Target, a type II toxin-antitoxin system VapC family toxin: MILIDSTKYITWMRQGRNPVALLVPSLTTGELLTCGIVRIEVLRGVIKPKAKAELTRFFDIIPEIPLTSVLLREAAELAWTLDRQGQVLPLSDLIIATCAKRAGATVITEDLHFRQIPGLKLRADL

Starting nanobody, numbered sequentially along the chain: QVQLAESGGGLVQPGGSLRLSCSASGGIGIVIAMGWYRQAPGKQRELVASILIFMPDYTNYADSVKGRFTISRDNVEKRVYLEMNNLKPEDTAVYYCNAWYRIGQYWGQGTQVTVSS

Structure prediction before any mutation:
Amino acid sequence: MILIDSTKYITWMRQGRNPVALLVPSLTTGELLTCGIVRIEVLRGVIKPKAKAELTRFFDIIPEIPLTSVLLREAAELAWTLDRQGQVLPLSDLIIATCAKRAGATVITEDLHFRQIPGLKLRADL
Amino acid sequence: QVQLAESGGGLVQPGGSLRLSCSASGGIGIVIAMGWYRQAPGKQRELVASILIFMPDYTNYADSVKGRFTISRDNVEKRVYLEMNNLKPEDTAVYYCNAWYRIGQYWGQGTQVTVSS
């Protein structure tokens, strides 16, 4: 199972690559997950309406890890613990990481903040 | 209970063509993808082609079949087709329909494709 962080989507789009085409193999083999934070961060940055519509349809079919009260409590505990260690991370990274840990998923990302989260599986590329 | 009905296999000469069909019925929820895997004797099951049901312009092919095989979706039903052209002896295998629902995947019983050399 893999969860693609917003930074990979953004990097691919800036390189002129199509994230949907790149992720089809992972989705068709049942390996791809997402969460609502990634959906929001990716879609808010898409300027072209046709591209936004296509990405919206794509996010609608990816299995999504729900942002439940229990998950958010776990993210708050993670944030509190890391803050006491001097590691203040973005809220989005904490939620994405908590989603990935609950699903046993590897986070695909270029964001170095994730390296500070204990027990999180990380990879730079597909 | 999801049921996958496959058809279209058979015996064909090298360079020939076949069309496989698969339909899904009986499931609850959204079908994300459908496609075909194949397994030759003594080999592992491998992806042949897959298509996103709600975004059918997006397909995935094994390198060994690119340019020869085409997957498509019926506009009205949960049915997919695999057009297999320029068939080679190495395409000989049991071809399994596969459907990926949000909660899991399902397999057909398989159909034999034999390309005689």

All structures and binding outcomes here are computed predictions, not laboratory measurements.

Problem 1. The starting nanobody is the first template, the best design so far. Its CDR2 residue Phe54 rests against target Ile61. What does F54K do?

Solution. Computed binding goes up sharply, and the edit enters the template. Lys54 still meets Ile61, so the contacts leave the gain unexplained. Lysine may offer its carbon chain for packing while its charged tip faces water.

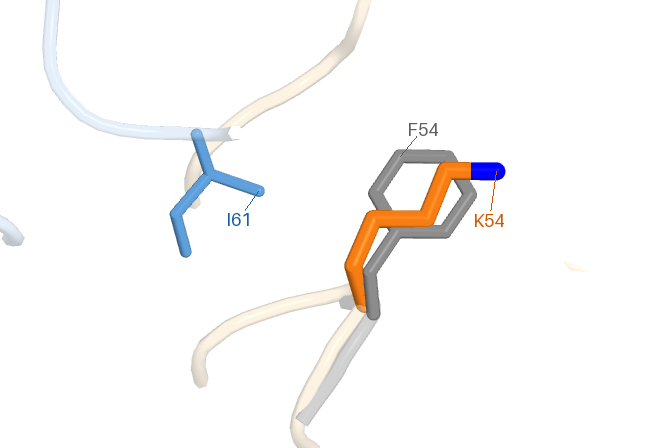
F54K beside target Ile61, with the old side chain gray, the new one orange and target residues blue. Each close-up shows one of several predicted models, with close polar atoms joined by dashes; the text follows the consensus of the predictions, so the two can differ.

Problem 2. Thr59 in CDR2 only grazes target Val24. How does T59Y fare?

Solution. It scores level with the template and is not kept. Tyrosine also only grazes Val24, apparently adding no useful packing.

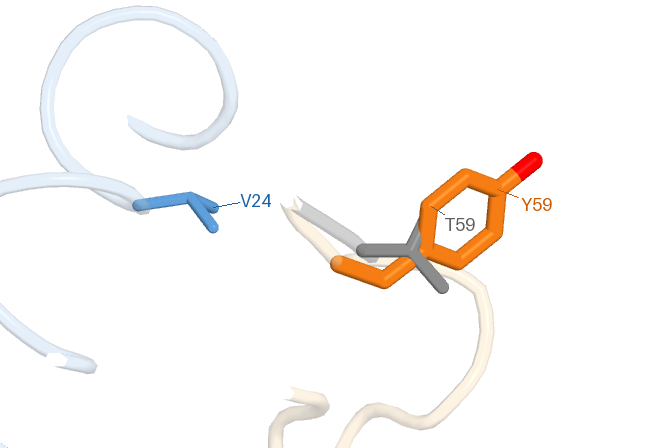
T59Y near target Val24.

Problem 3. Ile32 in CDR1 lies against target Leu27 and Pro63. What follows from I32L?

Solution. The variant scores far below the template and has no reliable bound position. The two side chains are equal in size, so the fit may depend on isoleucine branching nearer the backbone.

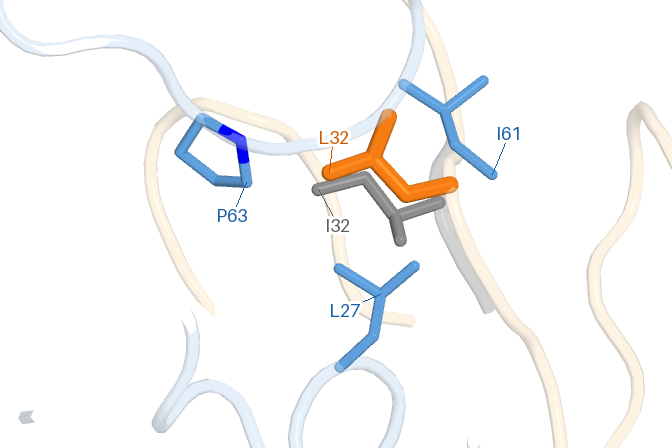
I32L with target Leu27, Ile61 and Pro63.

Problem 4. Trp100 in CDR3 hydrogen-bonds to the target's Thr28 backbone and covers its Thr29 and Gly30. What happens with W100G?

Solution. The edit is predicted to be helpful and is kept. Gly100 has no steady target contact at this stage, so the benefit may come from removing a ring that crowded this surface.

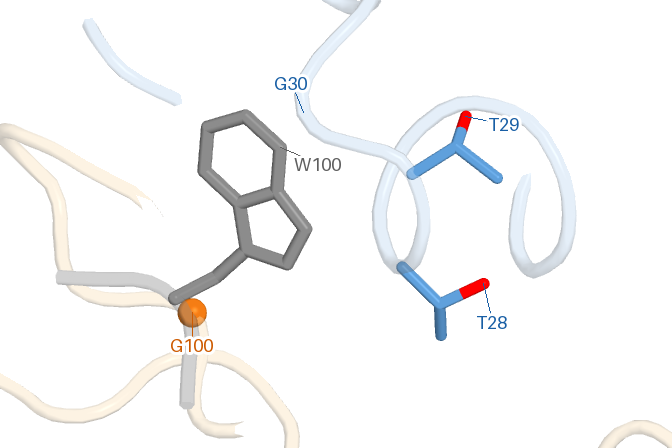
W100G with target Thr28, Thr29 and Gly30.

Problem 5. Met55 in CDR2 contacts Glu54, Arg57 and Phe58 on a target helix. What does M55K do?

Solution. Computed binding goes down steeply, and no dependable pose emerges. Although lysine could pair with Glu54, its charge probably sits poorly beside positive Arg57 and nonpolar Phe58.

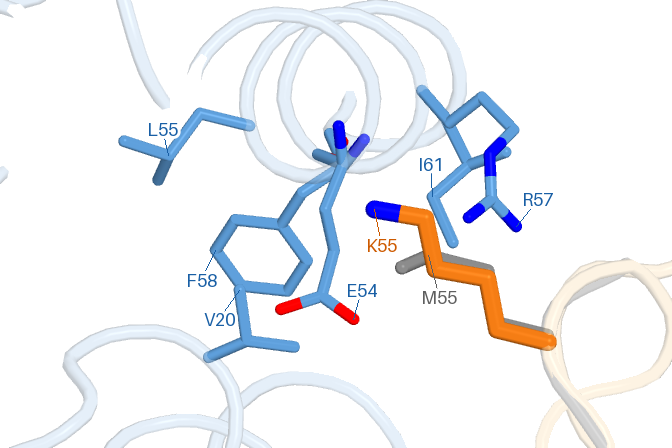
M55K with target Glu54, Arg57 and Phe58.

Problem 6. Ser50 in CDR2 touches target Thr28. How does S50T compare?

Solution. It scores below the template. Thr50 still touches Thr28, but binder Arg102 loses its hydrogen bond to the backbone of target Asp60. The added methyl may nudge the binder out of position.

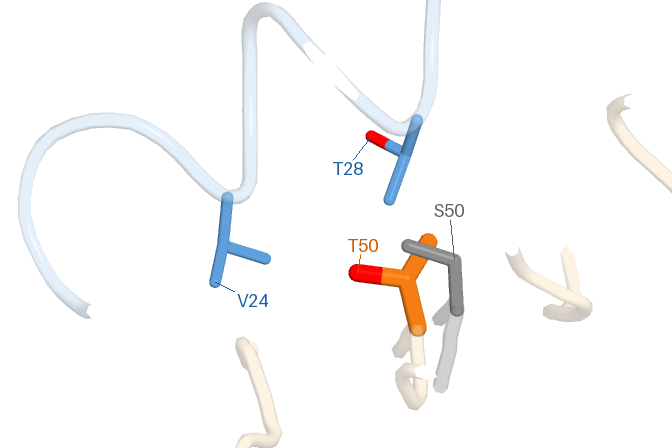
S50T near target Val24 and Thr28.

Problem 7. Leu52 in CDR2 leans on target Leu27. What comes of L52F?

Solution. The edit is predicted to be very harmful. The binder can no longer be placed with confidence, perhaps because the rigid ring needs more room than leucine.

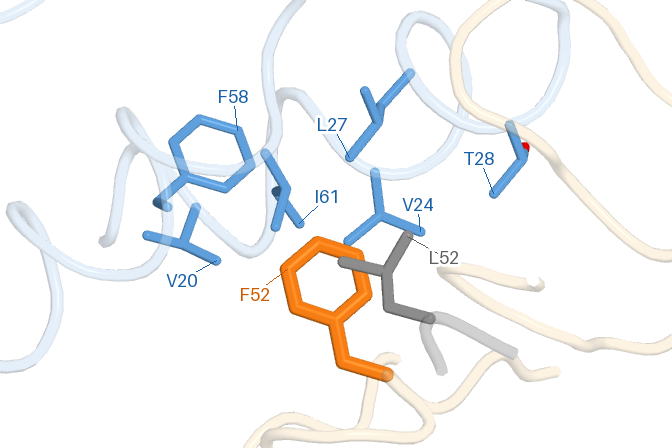
L52F among target Val24, Leu27, Phe58 and Ile61.

Problem 8. Ala33 in CDR1 sits against target Thr28. What does A33S do?

Solution. Computed binding goes down. Ser33 keeps the contact but gains no hydrogen bond to the target, so its hydroxyl may give up water without compensation.

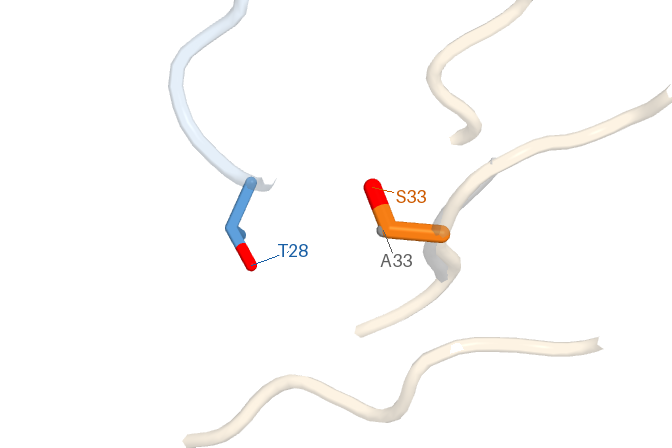
A33S beside target Thr28.

Problem 9. The template still has Ala33 against target Thr28. What about A33N?

Solution. This variant scores below the template too. Asn33 touches Thr28 and binder Leu52 gains contact with target Val24, but a larger polar group seems ill suited to this spot.

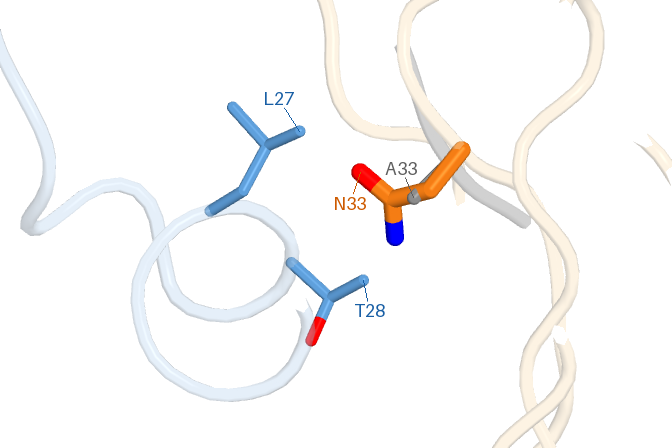
A33N with target Leu27 and Thr28.

Problem 10. This round returns to binder Leu52, which contacts target Leu27. How does L52Y fare?

Solution. It scores far below the template, with no trustworthy pose. Together with phenylalanine, this suggests that aromatic rings are too bulky here.

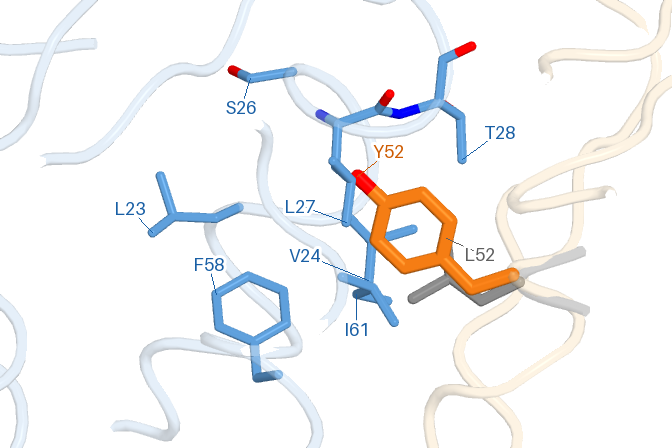
L52Y among target Val24, Leu27, Phe58 and Ile61.

Problem 11. Gln105 in CDR3 brushes target Thr28, Thr29 and Gly30. What follows from Q105Y?

Solution. Computed binding hardly moves, and the template stays. Tyr105 packs against Thr29 and Gly30. Binder Ala33 and Leu47 reach target Leu27 and Pro25 respectively, and binder Tyr37 hydrogen-bonds to target Thr28. Contacts lost by binder Ser50, Leu52 and Lys54 may cancel these gains.

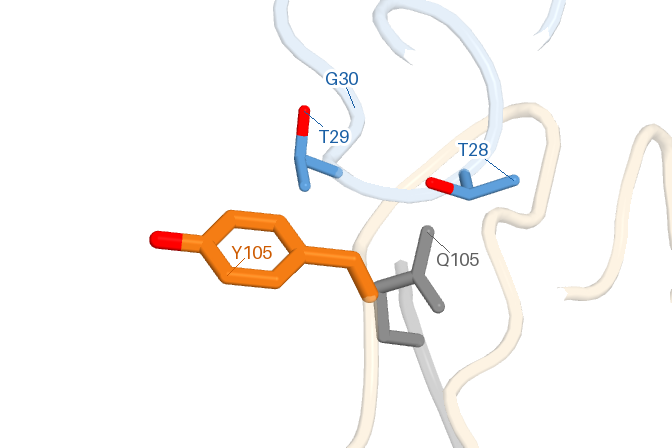
Q105Y with target Thr28, Thr29 and Gly30.

Problem 12. Binder Gln105 still skims those same target residues. What does Q105S do?

Solution. The variant scores above the template and replaces it. Ser105 touches target Thr29 and hydrogen-bonds to its backbone. Binder Ala33, Tyr37 and Leu47 make the same gains as in the previous round, while Ser50, Met55 and Tyr58 give up contacts. The backbone bond, absent with tyrosine, may explain the difference.

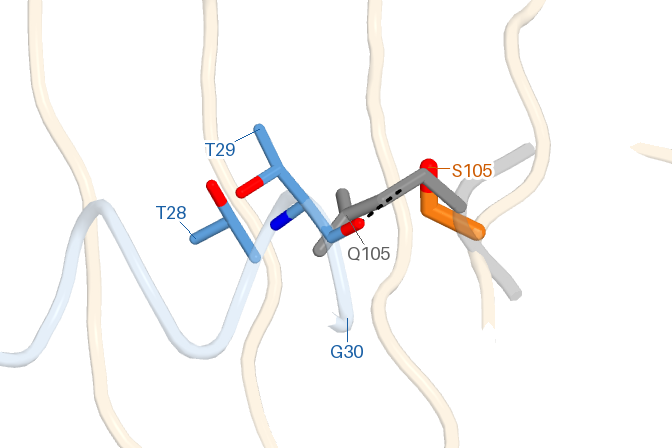
Q105S with target Thr28, Thr29 and Gly30.

Problem 13. Binder Gly100 now shares a backbone-to-backbone hydrogen bond with target Thr28. How does G100T compare?

Solution. It is predicted to be harmful. Thr100 touches Thr28 and bonds to its backbone, but the recent gains at binder Ala33, Tyr37 and Leu47 vanish, while Met55 and Tyr58 recover contacts. A side chain here, whether threonine or tryptophan, may prevent close seating.

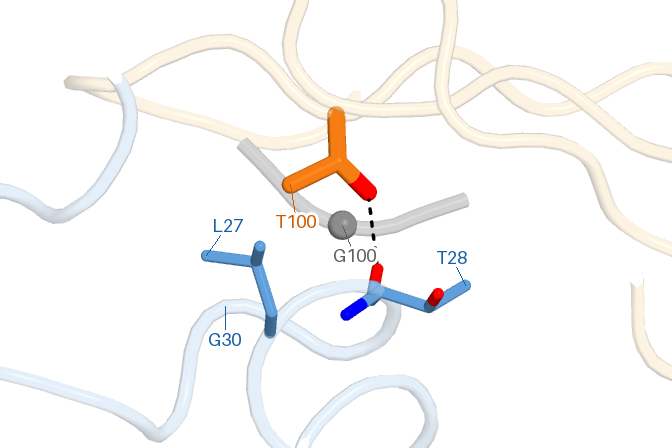
G100T with target Leu27, Thr28 and Gly30.

Problem 14. Binder Ala33 now meets both Leu27 and Thr28 of the target. What happens with A33G?

Solution. Computed binding goes down sharply. Gly33 scarcely reaches Thr28, binder Tyr37 and Asn98 lose hydrogen bonds to that residue, and binder Met55 leaves target Ile61. Given the serine and asparagine results, a lone methyl seems to fill this space best.

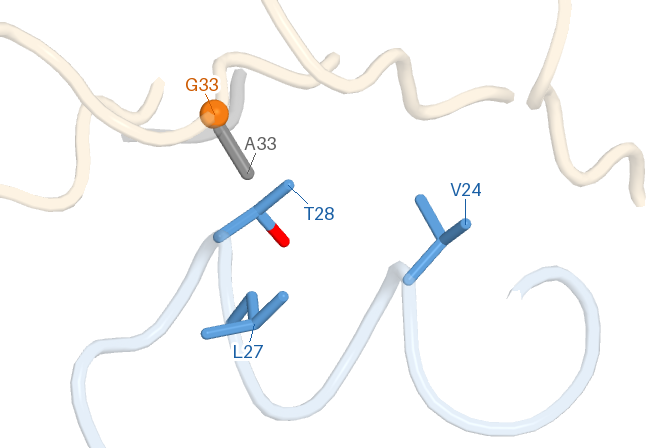
A33G with target Val24, Leu27 and Thr28.

Problem 15. Gly35 in CDR1 and Ala99 in CDR3 lightly touch target Thr28, whose backbone bonds to binder Gly100. What does G35D/A99L/G100R do?

Solution. The combination scores far below the template and yields no convincing pose. Added bulk and charge around Thr28 are plausible causes, though no single edit can be blamed.

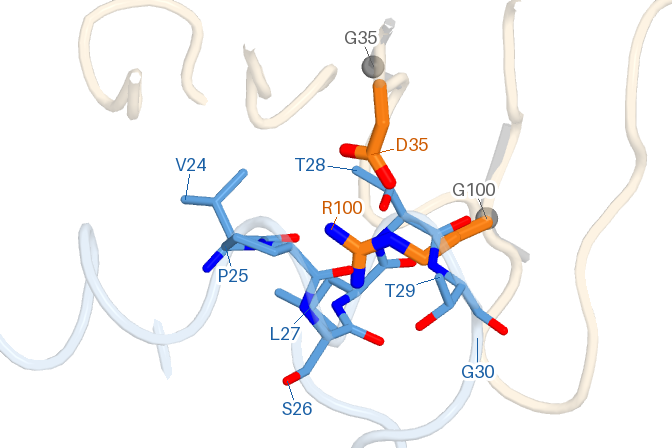
G35D/G100R with the target stretch from Val24 to Gly30.

Problem 16. Asp57 in CDR2 has no lasting target contact. In CDR3, Arg102 rests on target Pro63, and Gly104 forms a backbone-to-backbone hydrogen bond with target Gly30. How does D57G/R102G/G104T fare?

Solution. Computed binding goes up, and all three edits are kept. Gly57 remains without steady contact, Gly102 grazes Gly30 and Pro63, and Thr104 just brushes Gly30. Binder Ile103 now packs against target Met1 and Pro63, while binder Ile32 leaves Pro63 and Leu52 leaves target Phe58. The new nonpolar packing may drive the gain, but the edits' contributions cannot be separated.

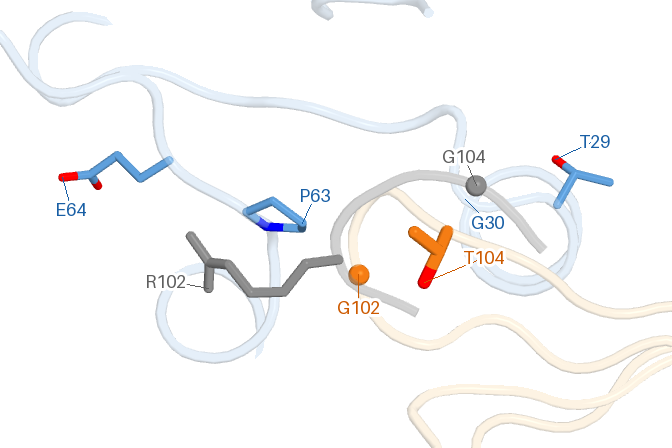
R102G/G104T with target Thr29, Gly30, Pro63 and Glu64.

Problem 17. Binder Leu52 contacts target Val24 and Ile61, and binder Ile103 contacts target Met1 and Pro63. Tyr58 in CDR2 lies against target Val20 and Glu54, hydrogen-bonding to the latter. What comes of L52I/Y58Q/I103V?

Solution. The variant scores below the template. Ile52 meets target Val24, Leu27 and Phe58, while Gln58 touches target Val20 and Ala21 and keeps the Glu54 bond. Val103 retains both partners, and binder Ile32 gains target Ile61. Smaller side chains at 58 and 103 may bury less surface, but this round isolates no cause.

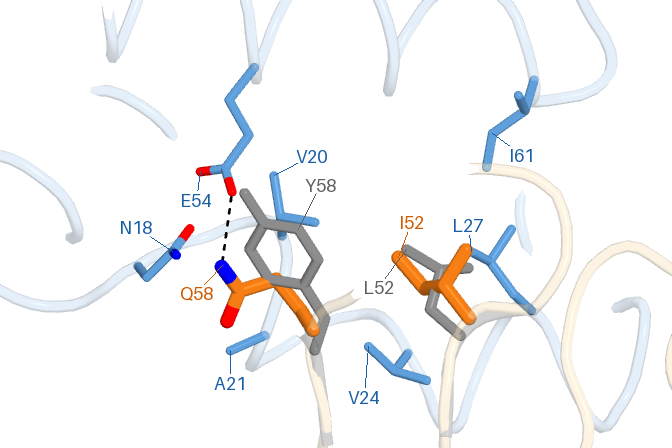
L52I/Y58Q with target Val20, Ala21, Val24, Leu27 and Glu54.

The best design comes from round 16. It carries F54K/D57G/W100G/R102G/G104T/Q105S and scores far above the start, with a confidently predicted interface.

Final sequence: QVQLAESGGGLVQPGGSLRLSCSASGGIGIVIAMGWYRQAPGKQRELVASILIKMPGYTNYADSVKGRFTISRDNVEKRVYLEMNNLKPEDTAVYYCNAGYGITSYWGQGTQVTVSS

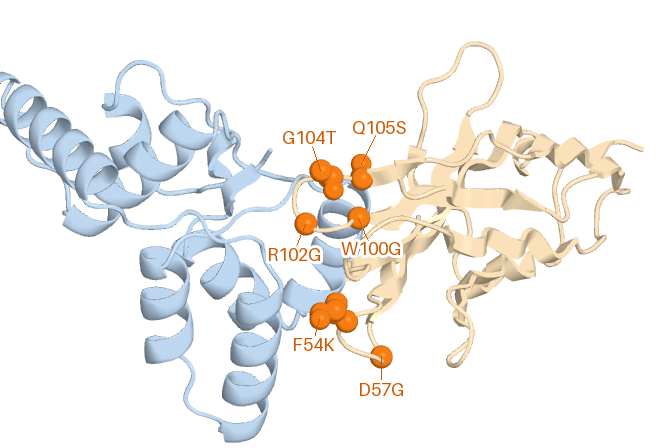
The final complex, with the target pale blue, the binder pale orange and side chains that differ from the start as orange spheres.

Against this target, the predictions favor a binder that fits closely around target Thr28 and Thr29. That calls for small binder residues: alanine at 33, serine at 50 and 105, and glycine at 100. Binder Tyr37 and Asn98 supply hydrogen bonds to Thr28, while framework Leu47 and Asn60 rest on target Pro25.

Around this center, they favor nonaromatic, nonpolar binder side chains: Ile32 on target Leu27, Leu52 on target Val24 and Ile61, Met55 on target Phe58 and Ile61, and Ile103 on target Met1 and Pro63. Binder Tyr58 both packs against and hydrogen-bonds to target Glu54, and lysine is strongly preferred over phenylalanine at binder position 54.

In the binder, the predictions argue against leucine at 32, aromatic rings at 52, lysine at 55, glycine or polar side chains at 33, and extra bulk at 50 or 100.